# A helical minibinder against a DUF6794 protein

The starting design is an 81-residue minibinder whose three helices rest against a DUF6794 domain-containing protein from Flavobacteriaceae.

Target sequence: MKHLITFCMCIISFIAFGQIKNIDMKKQKPKNLTECIQMLDKNLKKQDKEYIKTLTEDEFFMESHFTIGMGIRNEWIRSGNPELVKFFLDQGVKHPDDMSAMILTSYYRYLTNSNN

Starting binder: SLRRRMVEIARRVAARRGGPPEPGETPEEFAERWWEAFREVLARELDELAALAGMSPEELEEAVQDLFLAWARRVYRRLAQ

A model of the two together, with the target as the first chain:
Amino acid sequence: MKHLITFCMCIISFIAFGQIKNIDMKKQKPKNLTECIQMLDKNLKKQDKEYIKTLTEDEFFMESHFTIGMGIRNEWIRSGNPELVKFFLDQGVKHPDDMSAMILTSYYRYLTNSNN
Amino acid sequence: SLRRRMVEIARRVAARRGGPPEPGETPEEFAERWWEAFREVLARELDELAALAGMSPEELEEAVQDLFLAWARRVYRRLAQ
């Protein structure tokens, strides 16, 4: 019950107020989750990071799915990055949407647990 | 308000279909079961949400389904730990 209510509230917020924009990920080839986090941290501006910190994890996941997440899927997963794909397949993560979800939520936790 | 209406409908649907993972259920089966429960809520509000998003109702439903299934599989993994 509470998870479905959370989804409803997040999707309305995203539709009405979403501010997360696409970022440039071209020519990057992260090999594992740690490198994905490092590259996202380099790609995002300070203002973007401060906005992300105002969101819950579910809000960030939903607002980023079709922006940063699409960039991850297109530029890091579908564009011939076999080391990253193997990293996820070895953990049983087969769907690109689930790969990008893990990357995004891991970055959110990194960002919100840092003192920076 | 739209938010209040969706929350009330989600509570009613969740009480009947959107329960916790069932024995032997896969993340994919769980996500589809929850989607079936949620799509009726979404359908009642779809025209209004689509107008807000600047999309057709069909385009919005497809995007929301894609996002919902990814999110629900993630919820399953948190609950199964």

Binder helices 1 and 2 hold the target's largely hydrophobic N-terminal stretch, Met1 to Ile15. On binder helix 3, Leu67 and Trp71 bridge that stretch and target Phe61 and Met62, while arginines pair with target Glu57, Asp58 and Asp98.

All structures and outcomes here are computed, so they are plausible but unmeasured. Each design makes swaps in the parent, the best binder so far.

## Around the target's N-terminus

Binder Trp34, in helix 2, lies against target His3 and Leu4. Does W34L reduce predicted affinity?

No, it raises it, and this design becomes the parent. Leu34 only grazes target Leu4, but binder Gly18 gains a backbone hydrogen bond with target Met1, and binder Trp71 trades packing on target Leu4 for a hydrogen bond to Asp58. Less bulk may let the chains settle together differently.

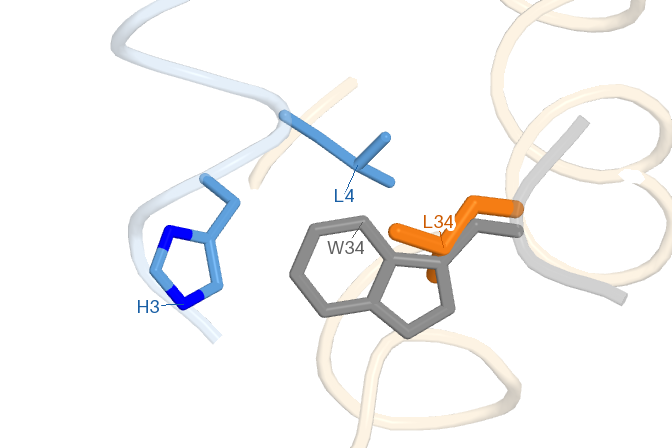
W34L beside target His3 and Leu4, with the old side chain gray, the new one orange and target residues blue. Each close-up shows one of several predicted models, with close polar atoms joined by dashes; only those that persist from model to model count as bonds in the text.

Binder Ile9, in helix 1, and Pro20, in the following loop, make no lasting target contact. Is I9A/P20E predicted to be better, worse or tied?

Better, and both swaps are kept. Glu20 hydrogen-bonds to target His3, while Ala9 stays off the interface. Binder Trp71 picks up target Thr6, and the binder's Gly18 bond disappears. The carboxylate reaching histidine plausibly helps, though the swaps are not separated here.

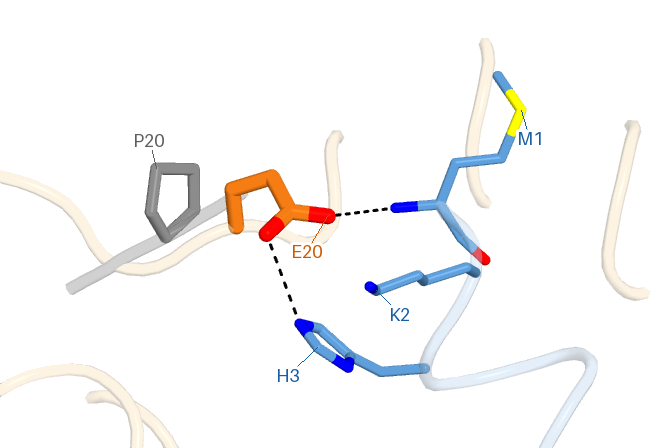
P20E with target Met1, Lys2 and His3.

## The hydrophobic core and its flanks

In binder helix 3, Phe68 rests on target Leu4 and Phe7, while Ala70 skims Phe61, His65, Asp97 and Asp98. Would F68T/A70S be a stronger or weaker candidate?

Weaker, by prediction, so the parent stays. Ser70 meets target Phe61 and hydrogen-bonds to Asp97, but Thr68 hardly reaches Phe7, and binder Trp71 loses target His3 and Asp58. The new contacts may not repay the lost aromatic packing.

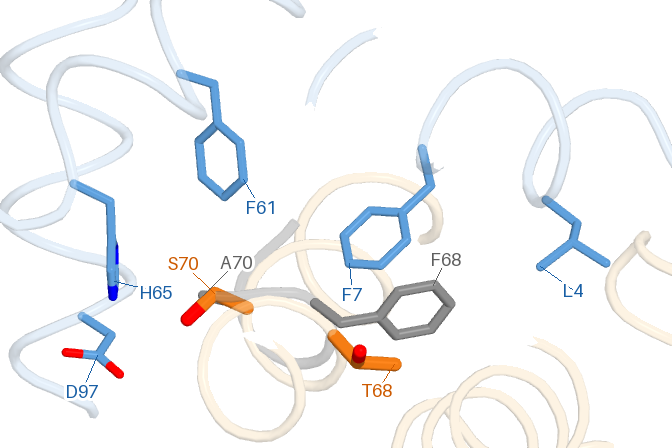
F68T/A70S with target Leu4, Phe7, Phe61, His65 and Asp97.

In binder helix 2, Leu34 now sits against target Leu4, and Ala53 brushes Ile15. If you ordered L34H/A53E, should you expect better or worse binding?

Far worse; the prediction finds no reliable bound arrangement, leaving no new contacts to read. Placing polar groups beside hydrophobic target residues is a possible cause.

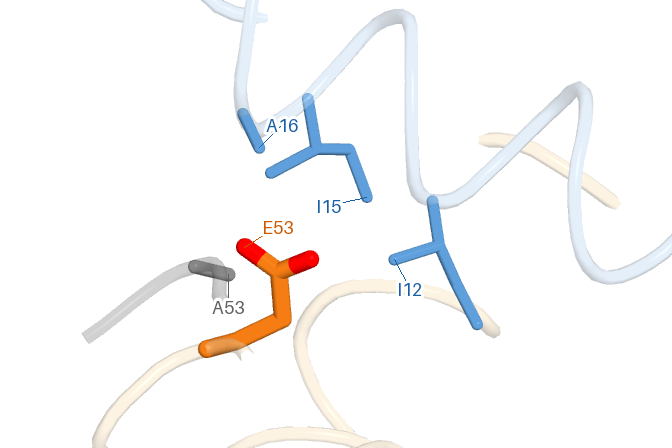
A53E with target Ile12, Ile15 and Ala16.

Binder Arg16, in helix 1, has no stable partner on the target. Does R16E reduce predicted affinity?

Yes, it does. Glu16 has no partner either, so contacts do not explain the cost of this charge reversal.

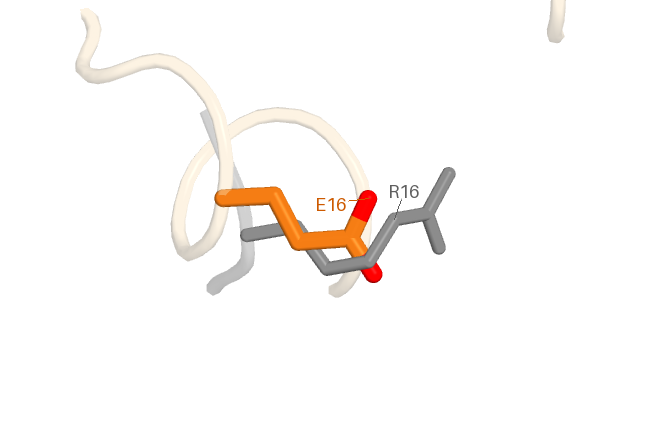
R16E, with no target residue near enough to draw.

Binder Ala10 touches target Leu4 and Ile5, and binder Asp66 grazes Phe66. Binder Trp71 nestles among target His3, Thr6, Phe7, Phe61 and Met62 and hydrogen-bonds to Asp58. Is A10L/D66Y/W71F better, worse or tied?

Far worse in the prediction, with no dependable placement on the target. Phenylalanine lacks tryptophan's hydrogen-bond donor, and the other swaps add bulk that might crowd the interface, but none can be blamed alone.

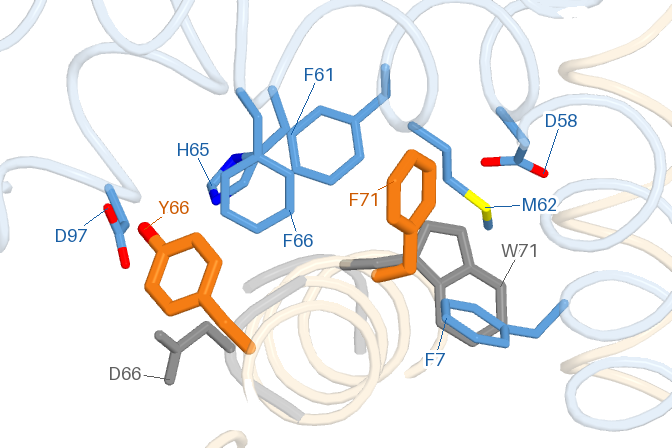
D66Y/W71F overlaid on the parent's pose, with target Phe7, Asp58, Phe61, Met62, His65, Phe66 and Asp97.

## The acidic patch and the edge by target Leu4

On binder helix 3, Arg73 forms a salt bridge with target Asp98, and Val75 touches His3. Would R73M/V75M make a stronger or weaker candidate?

Much weaker, as modelled. Met73 leans on target His95, and Met75 keeps the His3 contact. Binder Trp71 loses target Thr6 and Asp58, and binder Arg74 stops packing against Thr105. Methionine cannot replace the salt bridge, which may have steadied this helix.

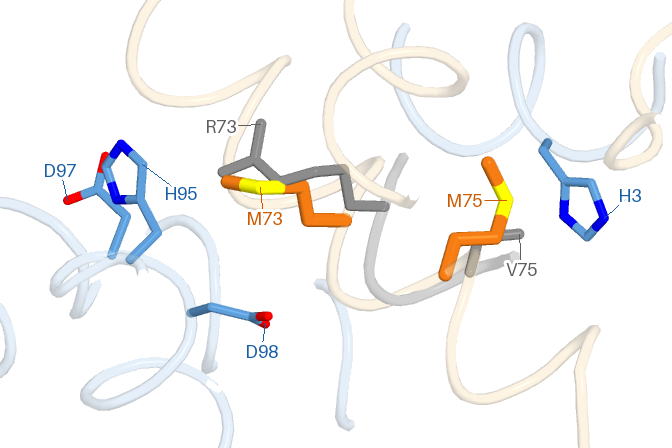
R73M/V75M with target His3, His95, Asp97 and Asp98.

Binder Val13, in helix 1, just reaches target Leu4. Before ordering V13I, would you expect better or worse binding than the parent's?

Worse; predicted binding drops. Although larger, Ile13 holds no steady target contact, and so small a contact change leaves the cause unclear.

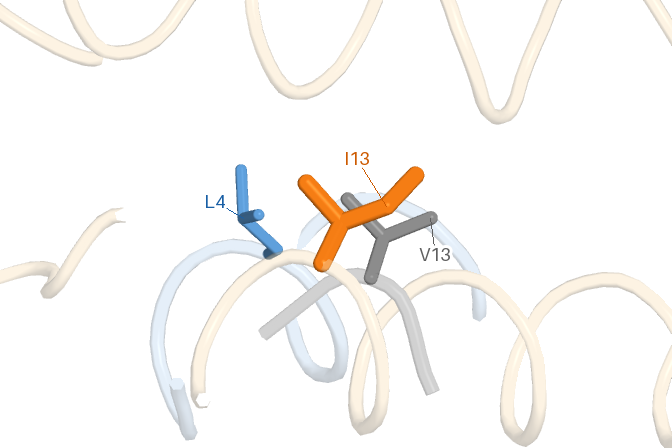
V13I with target Leu4.

Binder Val13 grazes target Leu4, and binder Phe30 is off the interface. Binder Arg74 pairs with target Glu57, packs and hydrogen-bonds with Thr105, and lies near the like-charged Arg109. Does V13F/F30T/R74Q reduce computed affinity?

Yes, greatly. Phe13 rests on target Leu4, Thr30 stays clear, and Gln74 keeps Thr105 and adds Ala101 but loses the salt bridge. Binder Met6 loses target Cys8, and binder Trp71 loses Thr6. The missing charge could matter, as could altered packing within the binder.

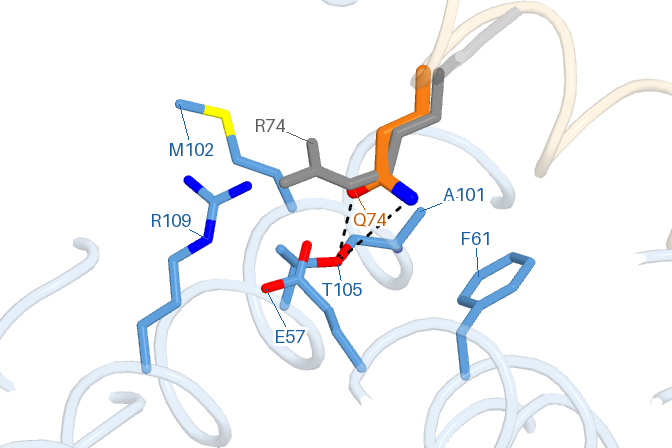
R74Q with target Glu57, Phe61, Ala101, Met102, Thr105 and Arg109.

## Beside target Met1 and His3

Binder Ala14 touches target Met1. In binder helix 2, Glu36 has no regular target contact and Val41 skims Cys8. Is A14S/E36D/V41I better, worse or tied?

Better by prediction, and it becomes the parent. Ser14 keeps the packing and adds a hydrogen bond to the backbone of target Met1. Asp36 stays clear, while Ile41 lightly touches target Leu4 and Cys8. The small hydroxyl is a plausible contributor, though it is not tested alone.

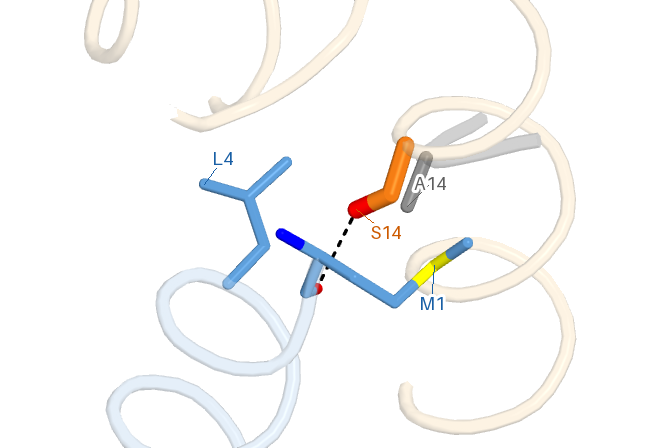
A14S with target Met1 and Leu4.

Binder Glu20 hydrogen-bonds to target His3. Would E20K be a stronger or weaker candidate?

Weaker, the prediction suggests. Lys20 finds no lasting partner, and binder Arg74 loses a salt bridge with target Asp58. Since proline also made no steady contact, this loop position seems to favor a hydrogen-bond acceptor.

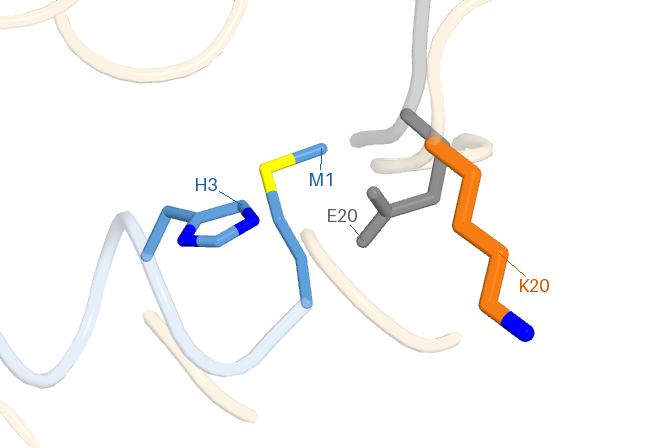
E20K with target Met1 and His3.

## Binder helix 3 and the target's first helix

Binder Ala63 lies against target Phe66, binder Phe68 covers Leu4 and Phe7, and binder Arg78 pairs with Asp58. For someone ordering A63L/F68H/R78V, is expected binding better or worse?

Far worse, and no trustworthy complex is predicted. Crowding at position 63, a polar ring at 68 and the loss of charge at 78 could each contribute.

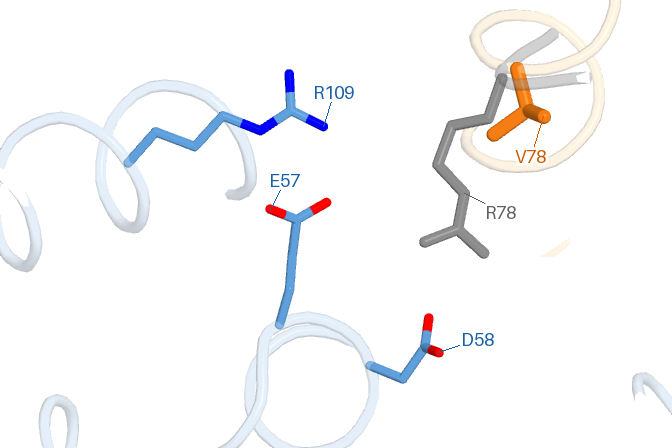
R78V overlaid on the parent's pose, with target Glu57, Asp58 and Arg109.

Binder Val64, in helix 3, contacts target Phe7. Does V64W reduce predicted affinity?

No, it raises it, giving a new parent. Trp64 instead reaches target Ile11 and Ile15, and binder Ile41 settles onto Leu4 and Cys8. Binder Leu52, Asp66 and Arg74 lose their contacts with target Ile15, Phe66 and Asp58, respectively. The broad indole probably covers the hydrophobic helix well enough to outweigh those losses.

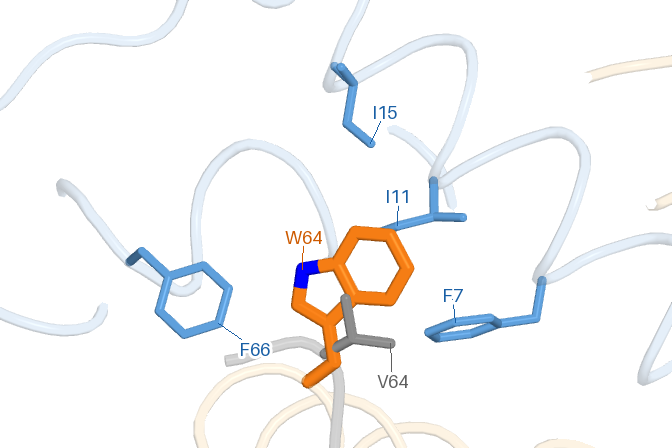
V64W with target Phe7, Ile11, Ile15 and Phe66.

Binder Met6 touches target Cys8 and Ile12, binder Ser14 bonds to Met1, and binder Ile41 meets Leu4 and Cys8. Is M6K/S14F/I41W better, worse or tied?

Far worse, as computed. Lys6 retains only target Ile12, Phe14 spreads across Met1, Leu4, Ile5 and Cys8, and Trp41 meets Cys8 and Ile12. Binder Ala10 loses target Leu4 and Ile5, and the hydrogen bonds from binder positions 14 and 20 to Met1 vanish. The large rings may displace the target helix.

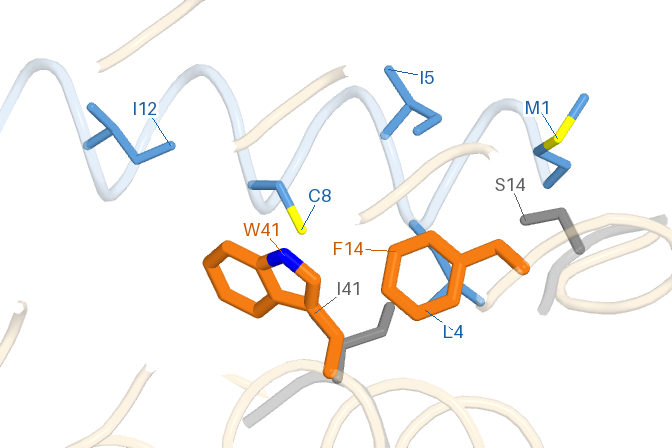
S14F/I41W with target Met1, Leu4, Ile5, Cys8 and Ile12.

Binder Ser14 bonds to target Met1, binder Ala63 touches Phe66, and binder Trp64 covers Ile11 and Ile15. Would S14A/A63R/W64V be a stronger or weaker candidate?

Weaker, by prediction. Ala14 touches target Met1 without the hydrogen bond, Arg63 keeps Phe66, and Val64 returns to Phe7. Binder Glu20 loses its bonds to target Met1 and His3. Undoing two retained swaps probably hurts, leaving Arg63's effect unknown.

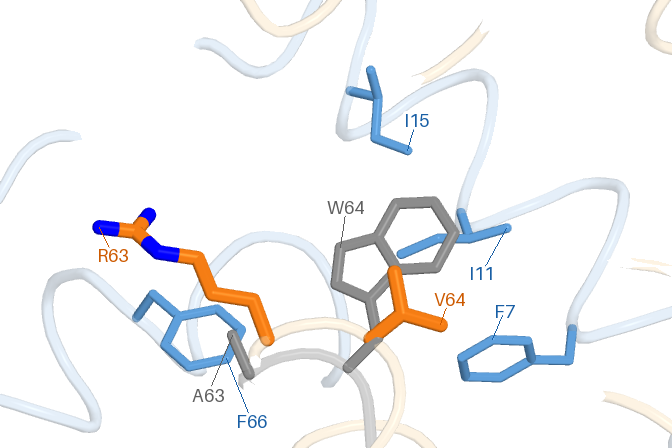
A63R/W64V with target Phe7, Ile11, Ile15 and Phe66.

In the parent, Ser14 still holds target Met1, Trp64 covers target Ile11 and Ile15, and Arg74 bonds to target Thr105. If you ordered S14I/W64F/R74S, should it bind better or worse?

Far worse; predicted binding drops sharply. Ile14 meets target Met1, Leu4 and Ile5, Phe64 keeps both isoleucines, and Ser74 trades Thr105 for Phe61. The hydrogen bonds from binder positions 14, 20 and 74 disappear, and the added packing apparently cannot compensate.

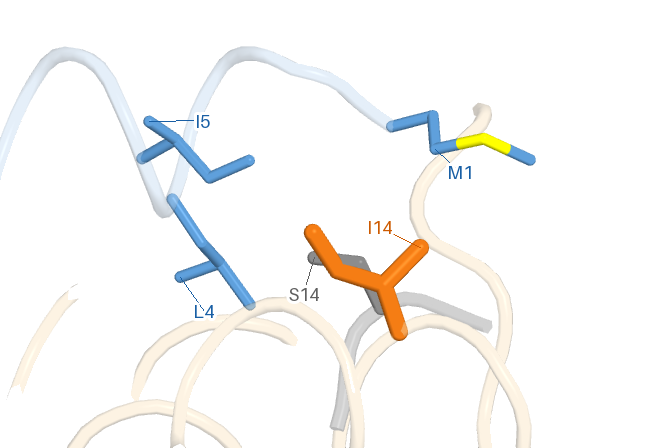
S14I with target Met1, Leu4 and Ile5.

## The whole interface

The best design carries I9A/A14S/P20E/W34L/E36D/V41I/V64W. It is predicted to be far better than the start, with a confidently modelled interface.

Its sequence: SLRRRMVEAARRVSARRGGEPEPGETPEEFAERLWDAFREILARELDELAALAGMSPEELEEAWQDLFLAWARRVYRRLAQ

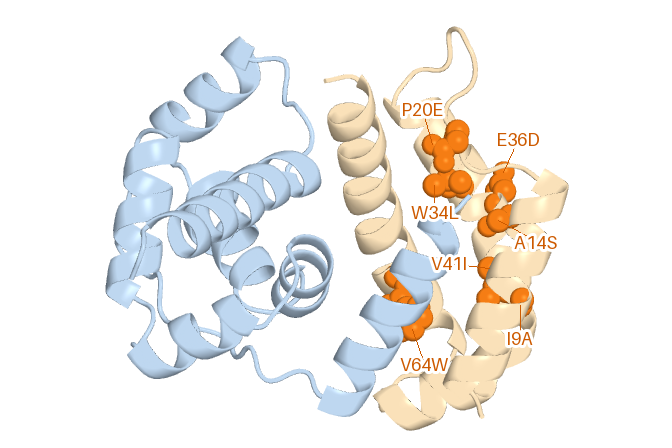
The final complex, with the target pale blue, the binder pale orange and side chains that differ from the start as orange spheres.

The predictions favor a hydrophobic face on binder helix 3: Trp64 over target Ile11 and Ile15, with binder Leu67, Phe68 and Trp71 around target Phe7. Beside that face, they favor binder Arg73 at target Asp98, Arg74 at target Thr105, and Arg78 at target Glu57 and Asp58. Of these positions only 64 is tested alone; the rest are inferred from contacts or combined swaps.

Near target Met1 to Leu4, the predictions favor modest size and hydrogen bonding from the binder: leucine over tryptophan at 34, glutamate at 20 and probably serine at 14. They disfavor designs that put bulk at 14, place polar residues at 34 or 68, or remove those arginines, even when new packing appears elsewhere.